Biochemist: A tryptophan stands out on one helix of our target, a tetratricopeptide repeat protein from Enterobacterales, and a nanobody is modelled around it.

The target sequence: SWIDQGVNLDEGMKMIRRAVDQRPDDGYIVDSLGWAYYRIGNFEEATKHLERAIDLKPEDPTINDHLGDAYWRVGRKLEARFQ

The starting nanobody: QVQLQESGGGLVQAGGSLRLSCAASGNIGRILINGWYRQAPGKERELVASISRSGNTDYADSVKGRFTISRDNAKNTVYLQMNSLKPEDTAVYYCAALERSGGIVSVGDPSSYNYWGQGTQVTVSS

Co-folded model of the target and the binder:
């Protein structure tokens, strides 16, 4: 089933990328892209897109939750590399 | 734009407990990570514990198993429960908050934090 979930995640990423191409300044769509990167473990790309999403919607509690999680993962990953 | 106020410090005997509070006010909706730091005389400020908006926590090795960070979102308050206190825990304790930085974020680096409280003294006597 994780293979099915992996295939569904890849298809979901393609759909999100198309939505971003059509509406690149929609903060919620940009948030969806950042969160999709988070779910696949690419925390650097997640942070990049989630920061753009928060620039578009600075007070959104969901986007701030996502960015906080992404910062947590990126900061933890960097610290582990240097220890 | 964000104000942080610590409380709960004081003098306590070794083996005792204290609970520190960090009340946040102002434009707090952007806070992403909270941390507790401490600074003993003659030493650098060090991270003691941190907590993310979603509740992820981490601790310095020297306090693991003794200290617990938690958050009450309804009160906009972060807590540090300190049990089994030792004289080496004596320090000024600071709460800190991190919001969007636009750069490299390190939870353990004080320069990543945007807001700081004024500090509360904890003194642990033998």
């Amino acid at each position: 089933s994780w293979i099915d979930q992996g295939v569904n995640l890849d298809e979901g990423m393609k759909m999100i990328r198309r939505a971003v191409d059509q509406r690149p300044d929609d903060g919620y769509i940009v948030d969806s892209l950042g969160w999709a990167y988070y779910r696949i473990g690419n925390f650097e790309e997640a942070t990049k897109h989630l920061e753009r999403a928060i620039d578009l919607k600075p007070e959104d509690p969901t986007i701030n939750d996502h960015l906080g999680d992404a910062y947590w993962r990126v900061g933890r990953k960097l610290e582990a590399r240097f220890q | 734009q964000v104000q942080l106020q610590e409380s709960g410090g004081g003098l306590v005997q070794a083996g005792g407990s204290l609970r520190l509070s960090c009340a946040a006010s102002g434009n707090i909706g952007r806070i992403l990570i909270n941390g507790w730091y401490r600074q003993a005389p003659g030493k650098e400020r060090e991270l003691v514990a941190s907590i993310s908006r979603s509740g992820n926590t981490d601790y310095a090795d020297s306090v693991k198993g003794r200290f617990t960070i938690s958050r009450d979102n309804a009160k906009n308050t972060v807590y540090l429960q300190m049990n089994s206190l030792k004289p080496e825990d004596t320090a000024v304790y600071y709460c800190a908050a991190l919001e969007r930085s636009g750069g490299i974020v390190s939870v353990g680096d004080p320069s990543s934090y945007n807001y700081w409280g004024q500090g509360t003294q904890v003194t642990v006597s033998s």

How do they meet?

Structural biologist: Every structure and binding outcome here is computed, with no measurement behind it. Numbering runs sequentially along each chain, without an antibody scheme. That tryptophan is the target's W72, which with neighbouring Y71 forms an aromatic patch touched by all three CDRs. Nearby, binder R30, R53 and R100 form salt bridges with target E59, D65 and D55, respectively. Each round makes substitutions in the parent, the best design so far.

Biochemist: How do R100P and V107P, both in CDR3, affect the binder?

Structural biologist: The variant probably underperforms the parent. P100 still lies against target I54 and L67, but gives up arginine's contact with E51 and salt bridge to D55. P107 touches target G75 instead of W72, and binder R30 loses its bridge. Either proline could be responsible.

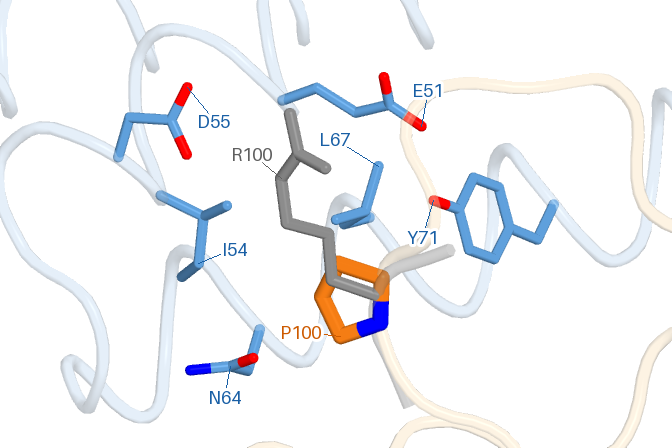
R100P near target E51, I54, D55 and L67, with the old side chain gray, the new one orange and target residues blue. Throughout, dashed lines are the polar contacts of just the one model drawn; the text follows the consensus of the predictions, so the two can differ.

Biochemist: Would R53E in CDR2, with R100D, change binding?

Structural biologist: Yes, it is predicted to be much weaker, with no reliable docking arrangement. The parent's arginines pair with target D65 and D55, so acids in their place plausibly turn attraction into repulsion.

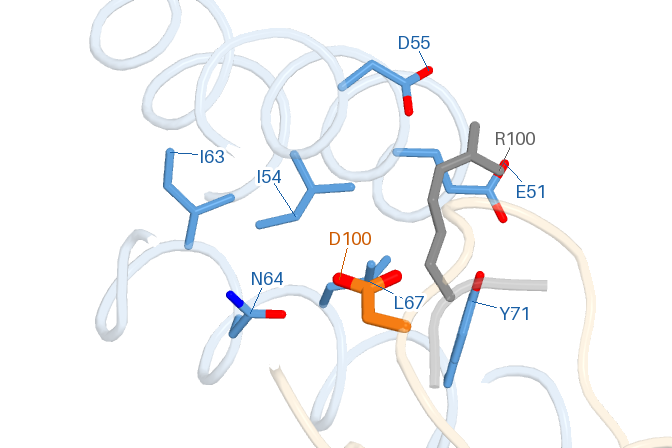
R100D near target E51, I54 and D55, with the variant overlaid on the parent's pose.

Biochemist: Is S52T with R100P a gain or a loss?

Structural biologist: Seemingly a large loss, and the model cannot settle on a placement. Binder S52, in CDR2, rests against target W72, where threonine's extra methyl might crowd the ring. The proline also removes a positive charge, so the blame stays shared.

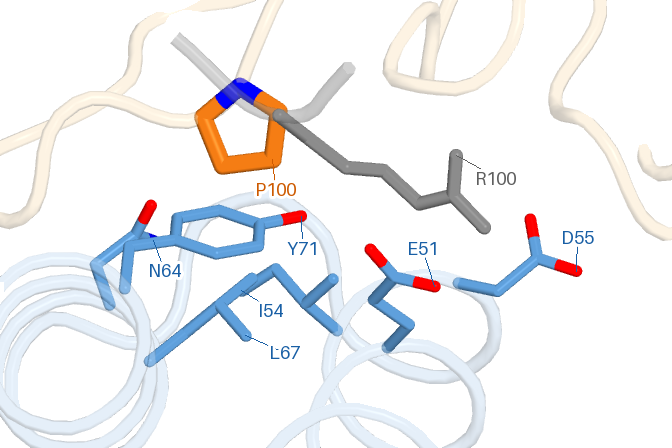
R100P beside target E51, I54, D55 and L67.

Biochemist: How is binding affected by S54R and V107W?

Structural biologist: Very positively, in the prediction, and this becomes the parent. In CDR2, serine's hydrogen bond to target D69 gives way to an arginine that forms a salt bridge with it and lies against D65. Where valine touched only target W72, W107 spreads over W72, G75 and R76. Binder D58 loses its bridge to R76, and G108 its backbone hydrogen bond to target E79, but better charge pairing and broader burial apparently outweigh that.

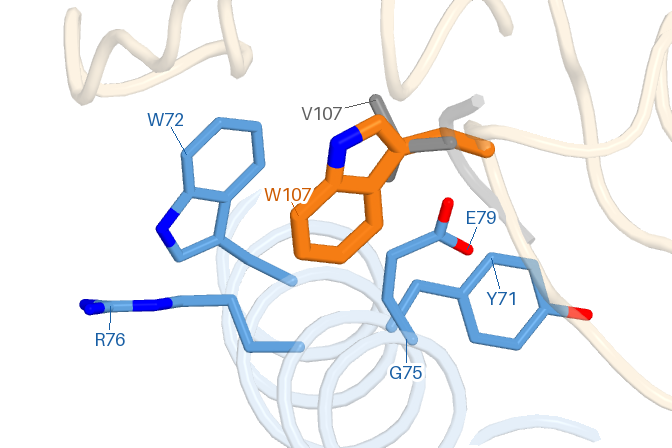
V107W beside target W72, G75 and R76.

Biochemist: Which binds more tightly, the parent or a variant with L32P and S52A?

Structural biologist: The parent, by a wide predicted margin. Its CDR1 leucine nestles among target N64, L67, G68 and Y71, while proline reaches only L67 and Y71. A52 keeps serine's contact with target W72, and binder R100 slips off I54 and L67. I suspect the proline underfills its site or bends the loop, though it isn't tested alone.

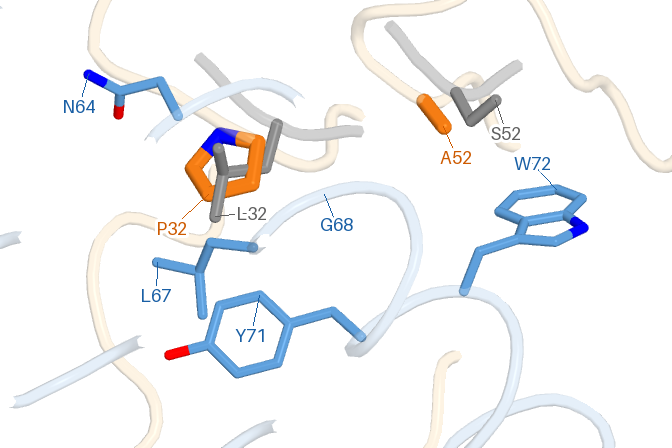
L32P and S52A with target N64, L67, G68, Y71 and W72.

Biochemist: If we swap in N27L and S106R, does the binder hold on any differently?

Structural biologist: Not really; the prediction is about the same, so the parent stays. In CDR1, N27 only grazes target E59, and leucine finds no lasting partner. In CDR3, S106 has none either, and arginine just brushes target L78. Both positions look peripheral, and an added bridge from binder R54 to target D65 brings no evident benefit.

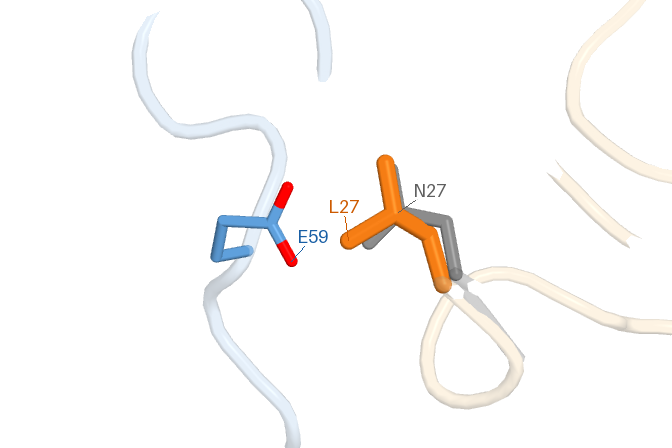
N27L near target E59.

Biochemist: What do R54N and W107I do?

Structural biologist: They probably leave it below the parent. N54 hydrogen-bonds to target D69 and the backbone of D65, but cannot form a salt bridge. I107 keeps target W72 and R76 while losing G75. Binder D58 regains its bridge to R76, which apparently cannot make up for less charge and a smaller side chain.

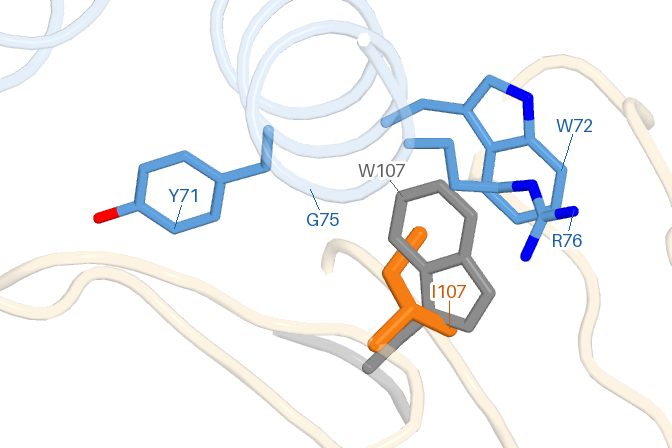
W107I beside target W72, G75 and R76.

Biochemist: Would D58G and S101I make any difference?

Structural biologist: Yes, computed binding is far weaker, and no dependable pose emerges. Binder D58 sits against target W72, and glycine removes that side chain. S101, in CDR3, hydrogen-bonds to target Y71 through its backbone, which a branched isoleucine might displace. Without a pose, both explanations are guesses.

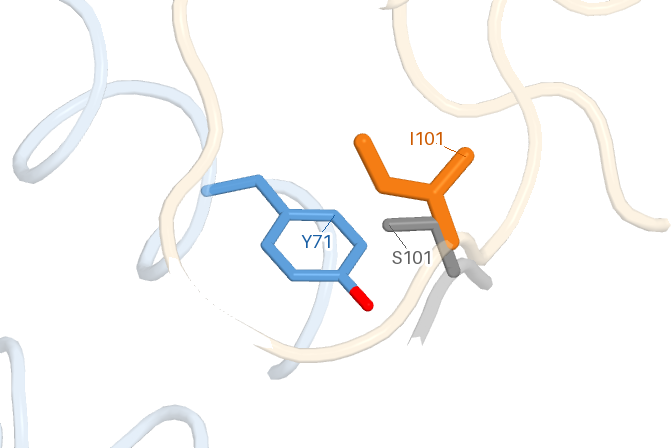
S101I next to target Y71.

Biochemist: N56F with G108Y: gain or loss?

Structural biologist: A predicted gain, and both are carried forward. F56, in CDR2, meets target W72 as asparagine did, but offers a nonpolar ring. G108 hardly reaches target E79, whereas tyrosine lies against both L78 and E79. Binder D58's bridge to target R76 also returns. Either ring, or both, may help by covering more surface.

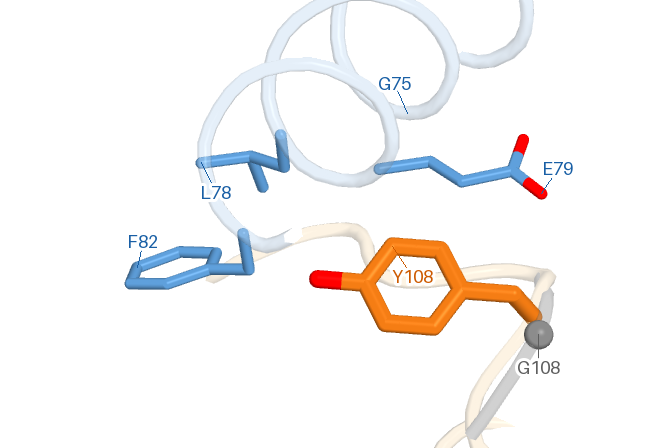
G108Y beside target L78 and E79.

Biochemist: How does binding respond to R100P and D109R?

Structural biologist: It hardly does, by the prediction, and we keep the parent. Proline retains target I54 and L67 but loses E51 and the D55 bridge, and binder R30 again loses its bridge to E59. Position 109, in CDR3, has no steady partner either way. The contacts don't explain the tie. Perhaps R109's charge compensates at a distance, or the enlarged interface depends less on R100.

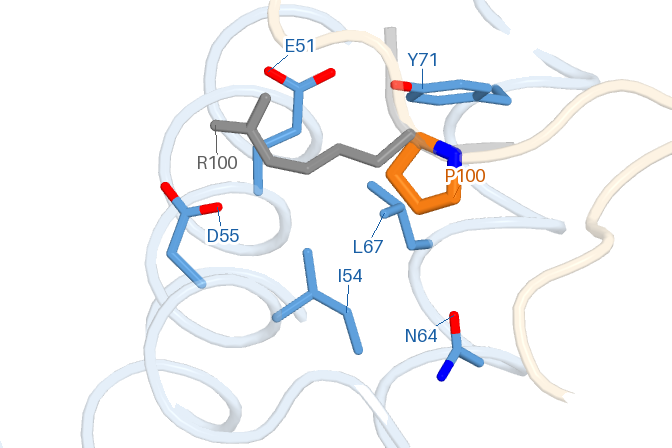
R100P among target E51, I54, D55 and L67.

Biochemist: Compare the parent with R54N plus T57R. Which binds more tightly?

Structural biologist: The parent is expected to. N54 replaces the salt bridge to target D69 with a hydrogen bond and no longer leans on D65. Position 57, in CDR2, only skims target W72 before and after, so the lost charge at 54 is the likelier cause.

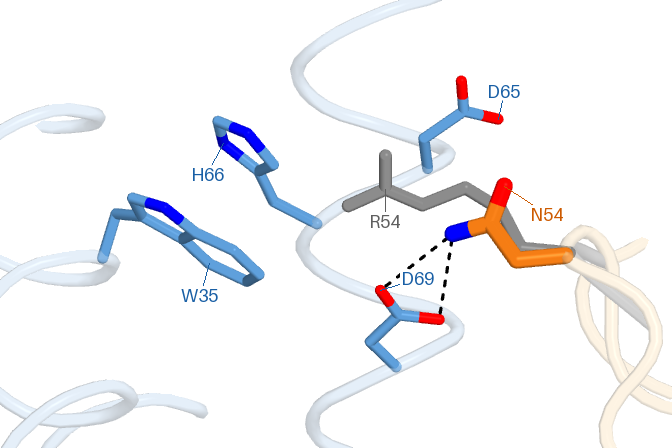
R54N near target D65, H66 and D69.

Biochemist: Does swapping in I33V and W107R alter the grip?

Structural biologist: Yes, it is predicted to lose hold badly, with no trustworthy pose. Binder I33, in CDR1, touches target Y71 and W72, and valine is shorter. In this parent, W107 covers target W72, G75 and R76 and hydrogen-bonds to the backbone of Y71 and W72. Arginine might both fit poorly there and repel R76.

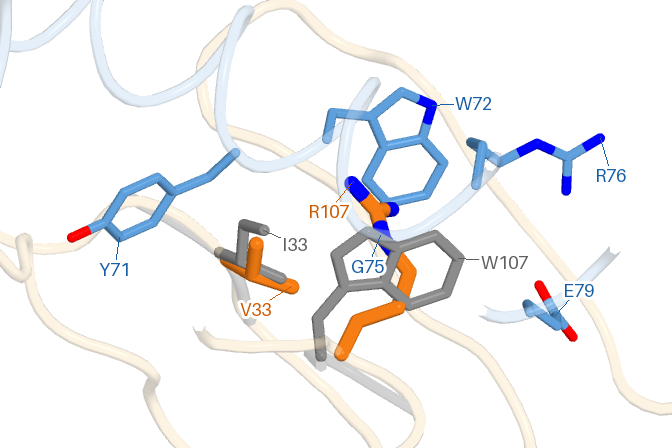
W107R and I33V near target Y71, W72, G75 and R76, with the variant superimposed on the parent's pose.

Biochemist: How do you rate R54N with W107V?

Structural biologist: It probably falls far short of the parent. N54 again trades the bridge to target D69 for a hydrogen bond, and V107 keeps none of tryptophan's contacts steadily. R54N costs less alongside T57R in the same parent, which suggests that losing the tryptophan accounts for the extra damage.

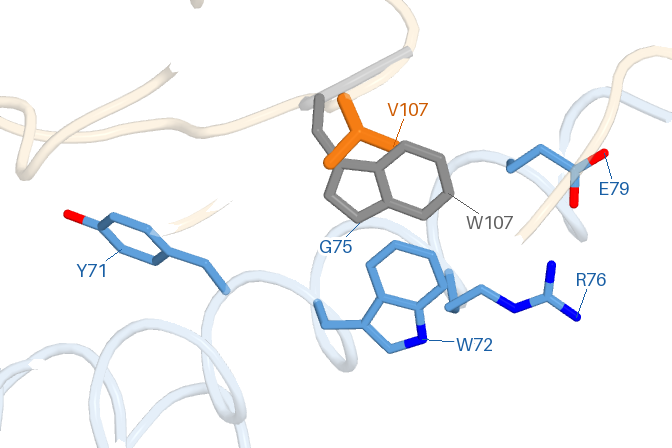
W107V near target Y71, W72, G75 and R76.

Biochemist: Would R53G and R100H bind any differently?

Structural biologist: Yes, much more weakly, according to the model. Glycine abandons target N64 and the D65 bridge. H100 still touches target E51, I54 and L67 and adds a hydrogen bond to Y71, but loses the D55 bridge. Binder I33 and S101 lose their contacts with Y71, and R30 its bridge to E59, so the disturbance seems to spread.

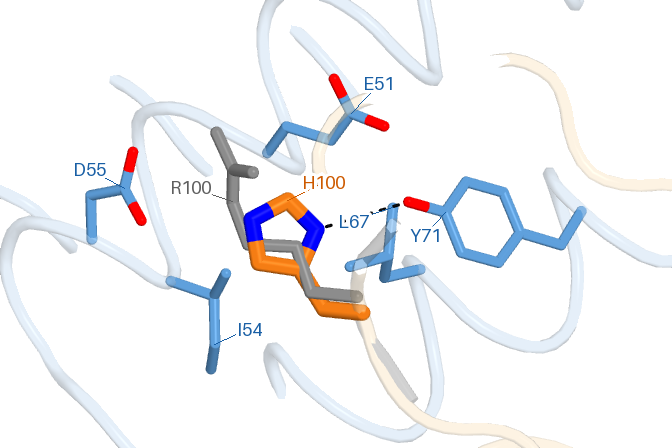
R100H among target E51, I54, D55, L67 and Y71.

Biochemist: Do R53K and V105K amount to a gain or a loss?

Structural biologist: A large predicted loss. K53 keeps the charge but scarcely reaches target N64 and D65, suggesting that arginine's length and shape matter. In CDR3, K105 touches target Y71 as valine did, but brings a charge to a nonpolar contact. Binder R30 also leaves target E59 and L32 leaves N64, and new hydrogen bonds from CDR3 don't rescue it.

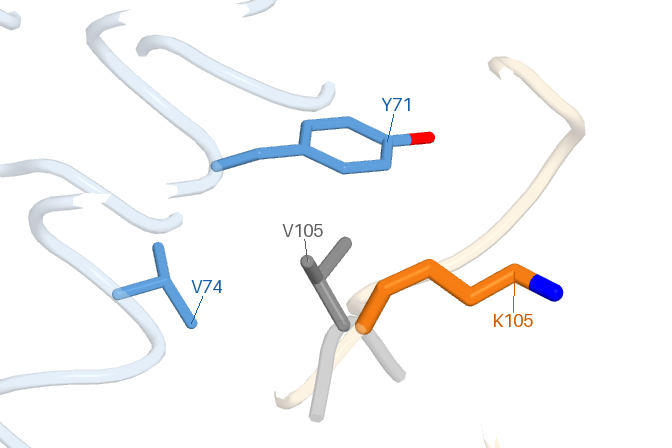
V105K beside target Y71 and V74.

Biochemist: What happens to binding with L32E and G103P?

Structural biologist: It is predicted to suffer greatly, and the placement becomes uncertain. Glutamate would put a charge where leucine fits against target L67, G68 and Y71, which is probably costly. Binder G103 has only a glancing contact with target E51, but proline there could distort CDR3.

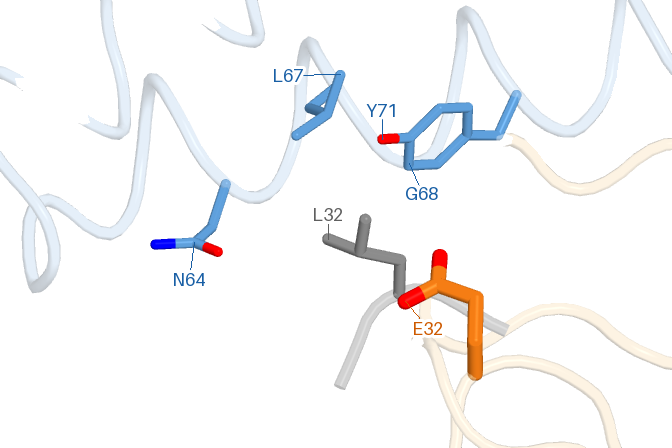
L32E among target N64, L67, G68 and Y71.

Biochemist: Which binds more tightly, the G102N and D109R variant or the parent?

Structural biologist: The variant, in the prediction, so both substitutions stay. Binder G102 only brushes target E51 and Y71, and neither N102 nor R109 has a steady partner. Instead, binder S101 now nestles against target Y71, and I104 against L78. CDR3 may settle differently, or the added positive charge may suit this acidic surface, but neither explanation is established.

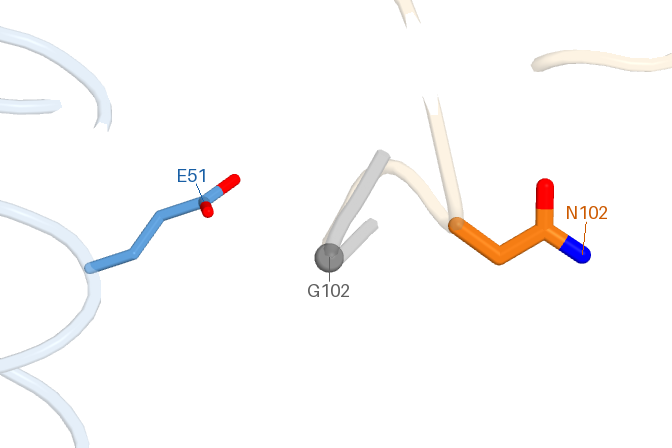
G102N near target E51.

Biochemist: Which design comes out best overall?

Structural biologist: That one, carrying S54R, N56F, G102N, V107W, G108Y and D109R. Its interface is confidently modelled, and its predicted binding is far better than the starting nanobody's.

Its sequence: QVQLQESGGGLVQAGGSLRLSCAASGNIGRILINGWYRQAPGKERELVASISRRGFTDYADSVKGRFTISRDNAKNTVYLQMNSLKPEDTAVYYCAALERSNGIVSWYRPSSYNYWGQGTQVTVSS

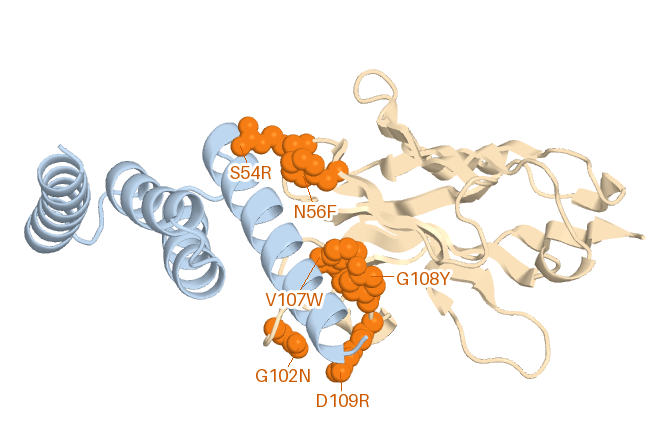
The final complex, with the target pale blue, the binder pale orange and side chains that differ from the start as orange spheres.

Biochemist: So what does this target want from a binder?

Structural biologist: The predictions favor broad cover of target Y71 and W72. That means nonpolar side chains at binder 32, 33 and 105, serine at 52, and tryptophan at 107, which also reaches target G75 and R76. Aromatics at binder 56 and 108 help as a pair, and D58 complements R76.

Beside that patch, they favor arginines facing the target's acids: binder R53 at D65, R54 at D69, R30 at E59, and R100 at E51 and D55, although R100 can be replaced in one setting.

They argue against acids at binder 53 and 100, shortening or neutralizing 53 or 54, shrinking 107, and proline or charge at 32. Since every substitution comes paired with another, the lesson for any single position remains an inference.